# A nanobody against a reactive intermediate/imine deaminase

The target is a reactive intermediate/imine deaminase from Terriglobales, possibly one domain of it: MTVGESKGLPFSDGMLVGNTLYIAGQEGTDTNNKLLAGGIGPETQQALENIQNVVKAAGFELKDVVAVTVYLADIHEFGDMNKVYRSVMPDPKPARATVQVAALVNNARIEISAIAVKGK

The starting nanobody, numbered sequentially and not by an antibody scheme: QVQLQESGGGLVQAGGSLRLSCAASGSISSNYHLGWYRQAPGKQRELVAVILSGSTLYADSVKGRFTISRDNAKNTVYLQMDSLRPEDTAVYYCNAESIINASDEYWGQGTQVTVSS

Backbone model:
């Protein structure tokens, strides 16, 4: 079962399977699908807001997120990313992996994917 | 030990301005994120503004009205608050958090900002 508005793209923002929501990678794009200016800080904030919108659309809450993968264009931006992440994500904190990749779509500084589970 | 001391809070009418200051006693290195948080009665503490390594970040509710800045020579961080609204009423806290180790953080005592309509 797909979650979120169809955008004519070859993937869904979320896929709900039983009590598990699989959330597509989110970048720091605004409601006009434009990447925010200002680098890793604003992009992280917006990417997490975009995840929150997907979880809410599925009837989940951000606290239901149990696994997160963070993809960074530059691992040296981890500290700045982590400060923003900590200010947004509720307890209990999900399991997380953070890695540097060779490149991100849109030349983004960050992309975040997640899995949420209800009733855990 | 580092101590953070906020000042500049007070009572102001809606539409007015205040400038908060946070002076550090001791040494705060460039390895710390410096920021401002606020807590209104009955609400959770929320991030207002933070100076990151390569950018600044603001809560959506304050963008365009508040400006965070730093004077490294004075070991002081400021929050310029313009176009104040009653919903900005809160205790404002200065925060310093190590970029490397989030458990290495410091908080000020807080300064009350009250915005009357």

The site is largely helical. The target's Asp80, Lys83 and Arg86 present charges to the binder's CDR loops and nearby framework, while its Gly41, Pro42, Gln45 and Val84 form an adjoining patch under CDR2. Every structure here is computed, and every verdict on binding comes from a prediction, not a measurement.

## CDR2 and its neighbours

The first round puts tyrosine in place of the binder's His33, arginine in place of Gly54 and asparagine in place of Leu57, and the combination is predicted to be damaging. In the starting design, His33 hydrogen-bonds to target Asp80 and rests against Lys83, Gly54 only grazes Asp80, and Leu57 covers the Gly41 patch. The variant has no reliable pose, and we cannot assign blame among the replacements.

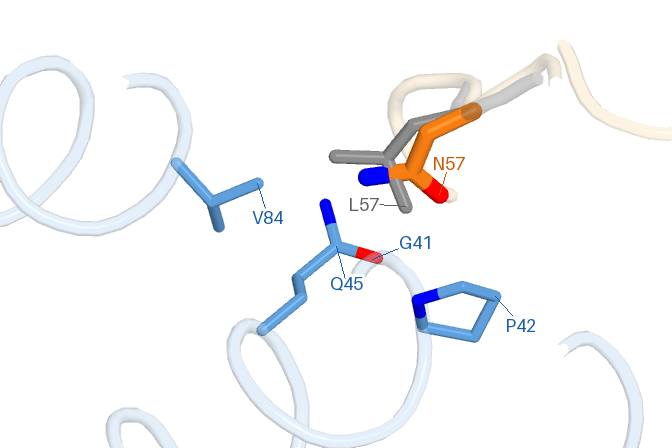
Asparagine in place of Leu57, overlaid on the earlier pose, with the old side chain gray, the new one orange and target Gly41, Pro42, Gln45 and Val84 blue. Here and below, any dashes link polar atoms that lie close in one sampled model; some don't hold up in repeat predictions, and the text doesn't count them.

Round two, with arginine in place of Gly54 and isoleucine in place of Thr56, is predicted to be advantageous and gives the best design so far. Arg54 forms salt bridges with target Asp74 and Glu77, lies along Glu77 and hydrogen-bonds to Asp80 through its backbone. A long, positive side chain plausibly suits this acidic corner. Ile56 just brushes target Pro42, as threonine did, while the binder's Ser55 gains hydrogen bonds to the backbone of target Gly38 and Gly41.

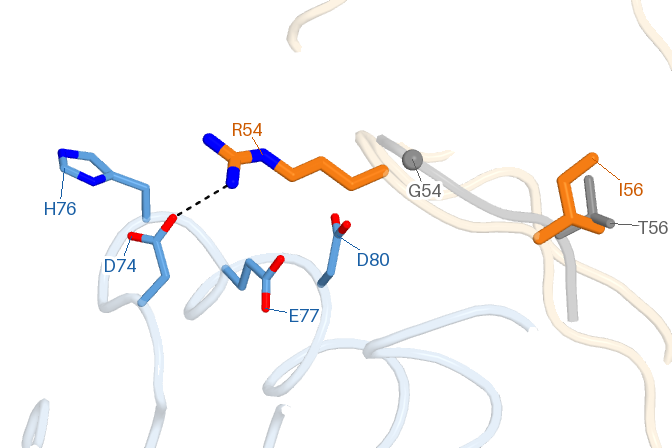
Arginine in place of Gly54 and isoleucine in place of Thr56, with target Asp74, His76, Glu77 and Asp80.

Serine in place of Leu57, together with threonine in place of Tyr58, is predicted to be severely damaging in round three. Serine may be too small to cover the target's Gly41 patch as leucine does. Tyr58 bonds to target Gln45 through its backbone, which threonine could also do, but without a dependable pose we cannot separate the effects.

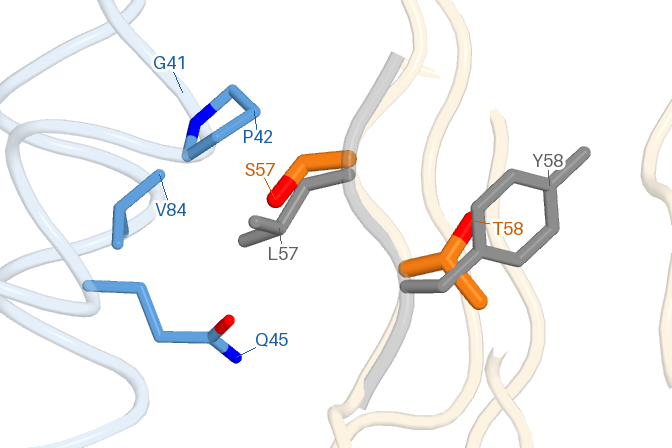
Serine in place of Leu57 and threonine in place of Tyr58, overlaid on the earlier pose near target Gly41, Pro42, Gln45 and Val84.

Round four combines tyrosine in place of His33, threonine in place of Ser53 and asparagine in place of Leu57, and is predicted to be very damaging. Both His33 and Ser53 hydrogen-bond to target Asp80, so the partners of that carboxylate change together with the cover over the Gly41 patch. No convincing complex emerges.

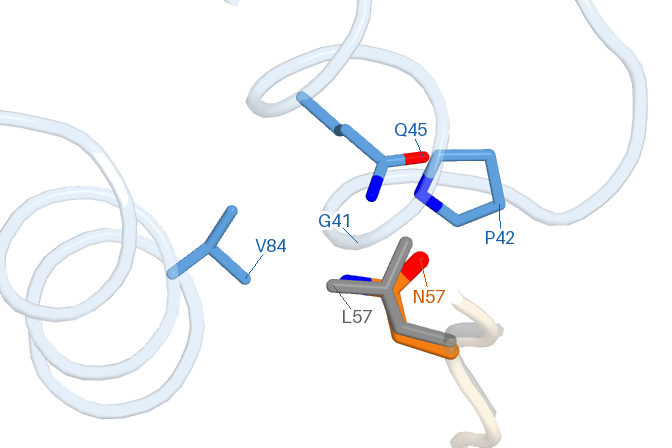
Asparagine in place of Leu57, set on the earlier pose beside target Gly41, Pro42, Gln45 and Val84.

## Across the binding loops

In round five, arginine in place of Ser55, proline in place of Ala59 and isoleucine in place of Ala102 are together predicted to be strongly damaging. Ser55 sits against the backbone of target Gly38 and Gly41, where arginine may not fit. Ala59 and Ala102 only skim target Gln45 and Arg86 respectively, though proline could distort the binder's own backbone. The docking is too uncertain to choose between these explanations.

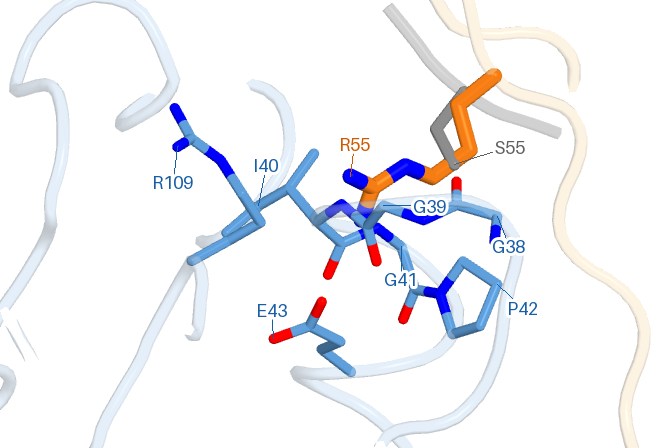
Arginine in place of Ser55, overlaid on the earlier pose near target residues Gly38 to Glu43 and Arg109.

Round six brings arginine in place of His33, phenylalanine in place of Arg54 and aspartate in place of Asn95, a set predicted to be severely damaging. Phenylalanine cannot make the salt bridges to target Asp74 and Glu77, and Arg33 would put a positive charge by target Lys83. Aspartate might seem a good heir to Asn95's hydrogen bond with that lysine, but no trustworthy pose remains in which to check.

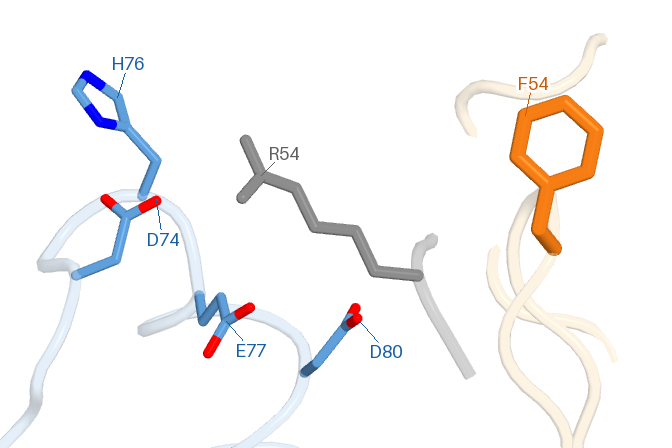
Phenylalanine in place of Arg54, set on the earlier pose with target Asp74, His76, Glu77 and Asp80.

Asparagine in place of Leu57, alone in round seven, is predicted to be highly damaging. The binder loses its well-defined placement. In this background, leucine's nonpolar contact with target Gly41, Pro42 and Val84 seems hard to exchange for a polar amide.

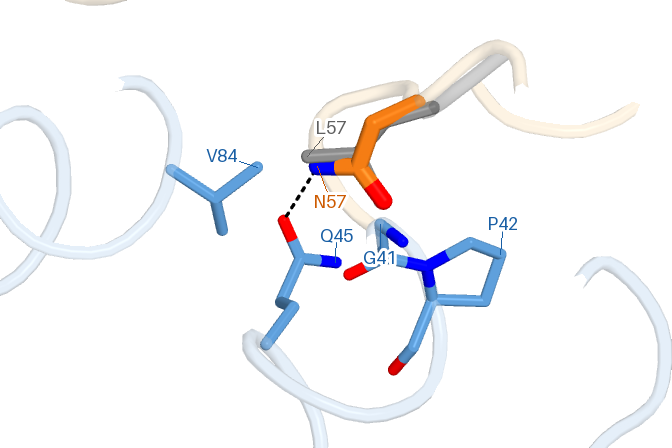
Asparagine in place of Leu57, with target Gly41, Pro42, Gln45 and Val84.

Round eight has lysine in place of Glu97, and this too is predicted to be very damaging. The binder's glutamate lies against target Lys83 and forms salt bridges with both it and Arg86. Reversing the charge presumably turns attraction into repulsion, and the model settles on no clear pose.

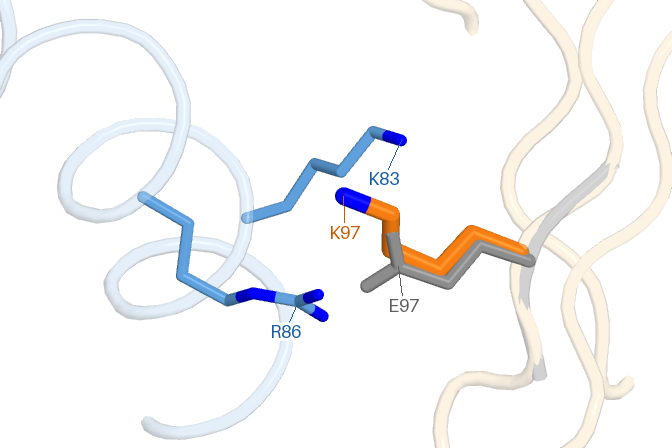
Lysine in place of Glu97, overlaid on the earlier pose by target Lys83 and Arg86.

For round nine, threonine in place of Ser53, asparagine in place of Leu57 and proline in place of Ala102 are jointly predicted to be advantageous, and all pass into the best design so far. Thr53 keeps serine's hydrogen bonds to target Asp80 and also nestles against it. Asn57 stays on target Gly41 and Val84 and now hydrogen-bonds to Gln45, as does the binder's Asp60. Pro102 rests on target Arg86, while the binder's His33 loses contact with target Gly79.

Asn57 was damaging alone, so its effect evidently depends on its companions. Round four also paired it with Thr53, but had Tyr33 and lacked Pro102. No single replacement can take the credit.

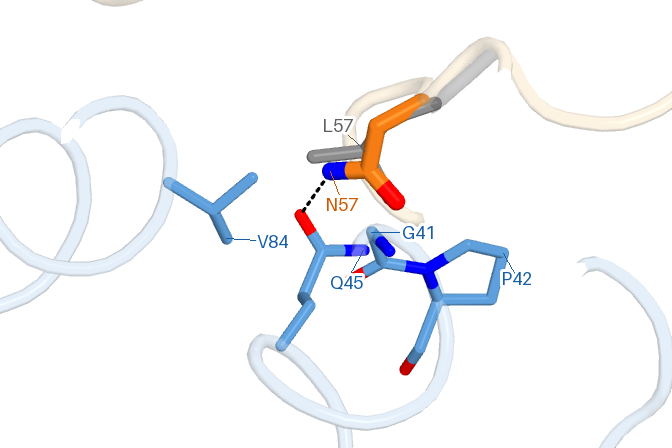
Asparagine in place of Leu57, shown against target Gly41, Pro42, Gln45 and Val84.

## Around the target's Asp80 and Lys83

Round ten isolates tyrosine in place of His33, which is predicted to be strongly damaging. Histidine bonds to target Asp80 while lying against Lys83, and tyrosine's larger ring probably cannot do both in that space. The complex is no longer placed with confidence, so this replacement may also have contributed in rounds one and four.

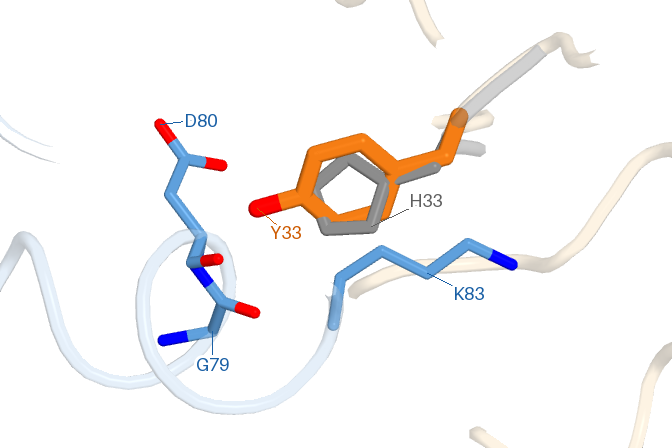
Tyrosine in place of His33, set on the earlier pose near target Gly79, Asp80 and Lys83.

Methionine in place of Ser55 and aspartate in place of Glu97 make up round eleven, predicted to be severely damaging. Methionine adds bulk where serine bonds to the backbone of target Gly41. Aspartate keeps the negative charge but may be too short to reach both target Lys83 and Arg86. Either could account for the lack of a credible pose.

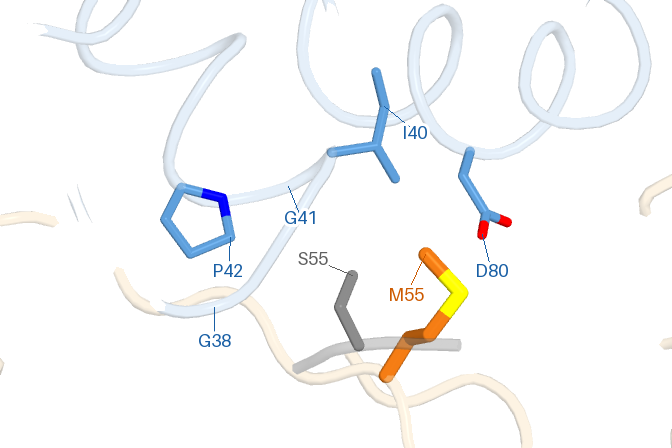
Methionine in place of Ser55, overlaid on the earlier pose with target Gly38, Ile40, Gly41, Pro42 and Asp80.

In round twelve, threonine in place of Asn57 is predicted to be highly damaging, leaving the docking unresolved. Asparagine touches target Gly41 and Val84 while bonding to Gln45. Threonine is also polar, but it is shorter and branches next to the backbone, so it may not span the patch.

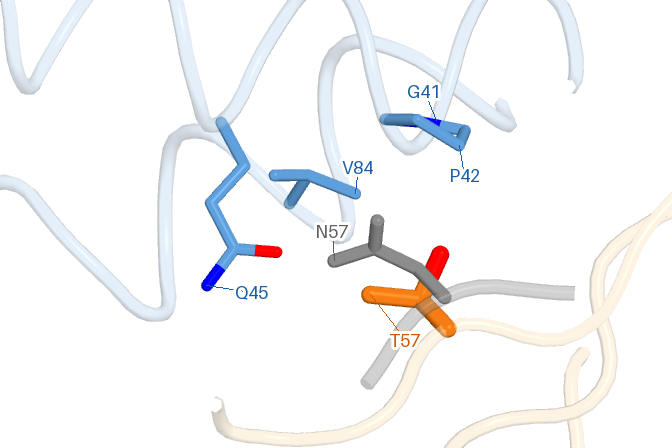
Threonine in place of Asn57, with target Gly41, Pro42, Gln45 and Val84.

Round thirteen takes isoleucine in place of His33, glutamate in place of Thr53 and tryptophan in place of Asn57, and is predicted to be very damaging. Isoleucine has no side-chain donor for target Asp80, glutamate brings a like charge toward it, and tryptophan may overfill the Gly41 patch. With no reliable structure, each remains a suspect.

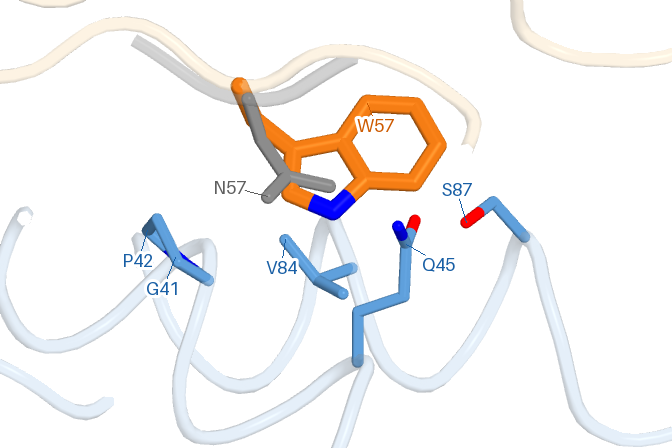
Tryptophan in place of Asn57, set on the earlier pose by target Gly41, Pro42, Gln45, Val84 and Ser87.

Tyrosine in place of Thr53 is predicted to be strongly damaging in round fourteen, and yields no firm pose. Serine and threonine both hold a hydroxyl close to the backbone, where it bonds to target Asp80. Tyrosine carries its hydroxyl at the far end of a ring, probably overshooting that partner.

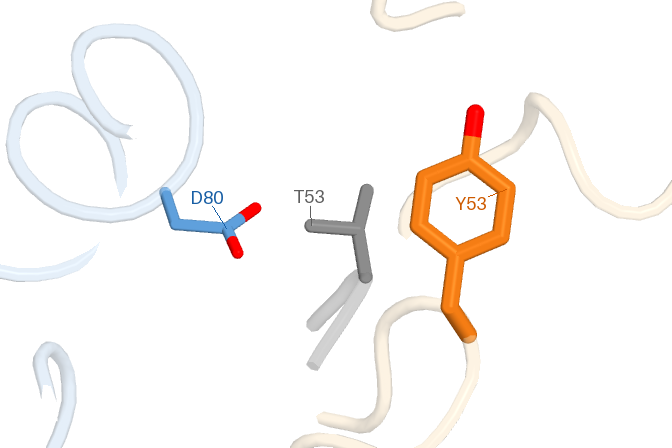
Tyrosine in place of Thr53, overlaid on the earlier pose beside target Asp80.

Round fifteen, leucine in place of Ile99, is predicted to be severely damaging. Isoleucine rests on target Gly79, and its branching may suit that flat spot or steady CDR3. The contacts do not really explain why so modest a change leaves the pose in doubt.

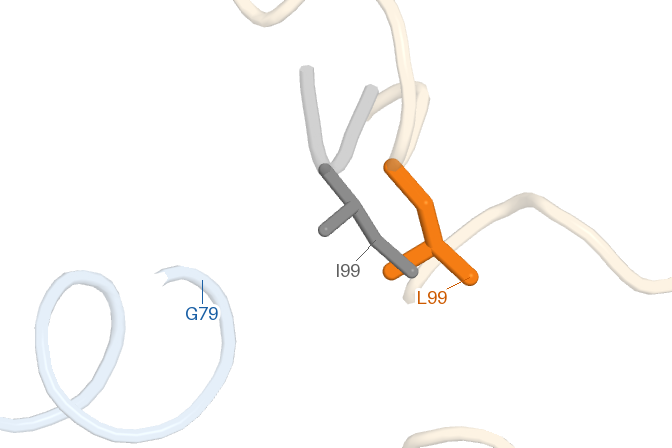
Leucine in place of Ile99, set on the earlier pose next to target Gly79.

With glutamine in place of Leu52, round sixteen is predicted to be highly damaging. Leucine lies against target Asp80 and Lys83, whose side chains have nonpolar stems beneath their charged tips. A polar amide probably makes a poor substitute there, and no dependable complex is found.

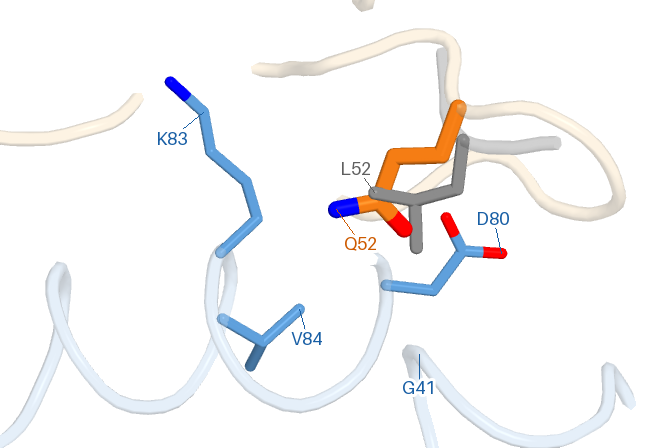
Glutamine in place of Leu52, overlaid on the earlier pose among target Gly41, Asp80, Lys83 and Val84.

## The rim of the interface

Round seventeen puts arginine in place of Ile100, which is predicted to be advantageous and is carried forward. Neither side chain makes a lasting contact with the target. An exposed position may simply suit a charged residue better, but the contacts offer no explanation.

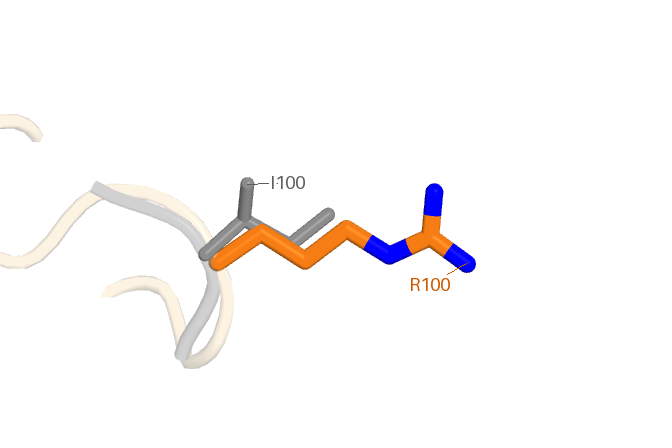
Arginine in place of Ile100, with no target residue near enough to be drawn.

Glycine in place of Ser55, in round eighteen, is predicted to be strongly advantageous and joins the best design so far. The hydrogen bonds to the backbone of target Gly38 and Gly41 disappear, and glycine makes no persistent contact. Next door, however, Arg54 recovers the contact with target Glu77 and the backbone bond to Asp80 seen in round two, although it also nears the like charge of target Arg109. Glycine may let the CDR2 turn relax and seat the arginine better.

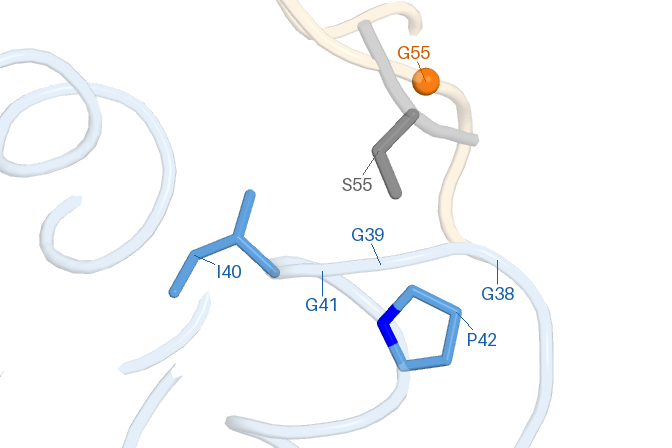
Glycine in place of Ser55, with target residues Gly38 to Pro42.

In round nineteen, threonine in place of Ile56 is predicted to be tolerated, with essentially no change, and isoleucine stays. Either residue only grazes target Pro42. The binder's Asn95 loses its hydrogen bond to target Lys83 at no evident cost. This reversal suggests that Arg54 supplied the gain in round two, though the background has since changed.

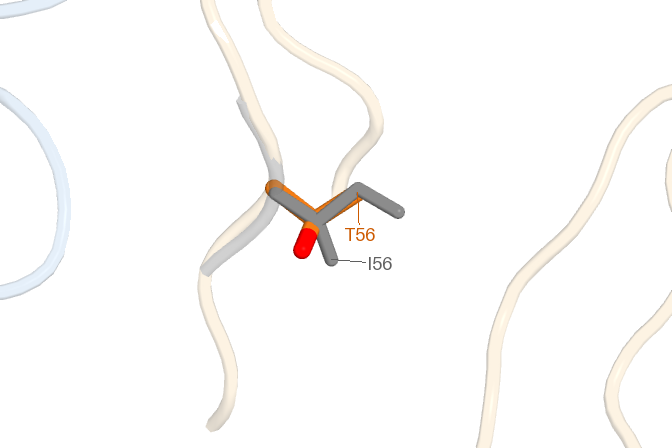
Threonine in place of Ile56, with no target residue close enough to show.

## What this target wants from a binder

The best design overall comes from round eighteen and carries Thr53, Arg54, Gly55, Ile56, Asn57, Arg100 and Pro102. Its interface is modelled with confidence and is predicted to be far better than the starting one.

Its sequence: QVQLQESGGGLVQAGGSLRLSCAASGSISSNYHLGWYRQAPGKQRELVAVILTRGINYADSVKGRFTISRDNAKNTVYLQMDSLRPEDTAVYYCNAESIRNPSDEYWGQGTQVTVSS

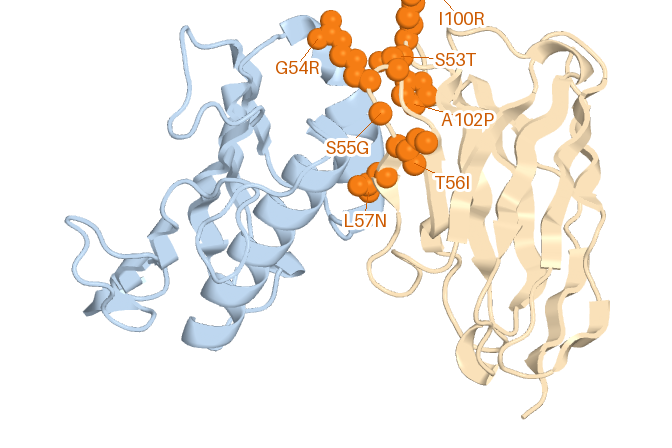
The whole final complex, with the target pale blue, the binder pale orange and side chains that differ from the start as orange spheres.

The predictions favor a close fit around the target's Asp80 and Lys83. The binder's His33 and a small hydroxyl residue at 53 bond to the aspartate, Leu52 lies against both, and Val50, Tyr37 and Asn95 help enclose the lysine. On either side they favor complementary charges: arginine at binder position 54 for target Asp74 and Glu77, and glutamate at 97 for target Lys83 and Arg86.

Over the target's Gly41 patch, binder position 57 seems to need a medium-sized side chain, either leucine or asparagine, the latter favored only in company with Thr53 and Pro102. The predictions also prefer glycine at 55, isoleucine at 99 and arginine at 100, while 56 accepts isoleucine or threonine.

They argue against tyrosine at 33 or 53, glutamine at 52, threonine at 57, lysine at 97 and even leucine at 99. Bulk at 55 also looks unfavorable, though it appears only alongside other replacements.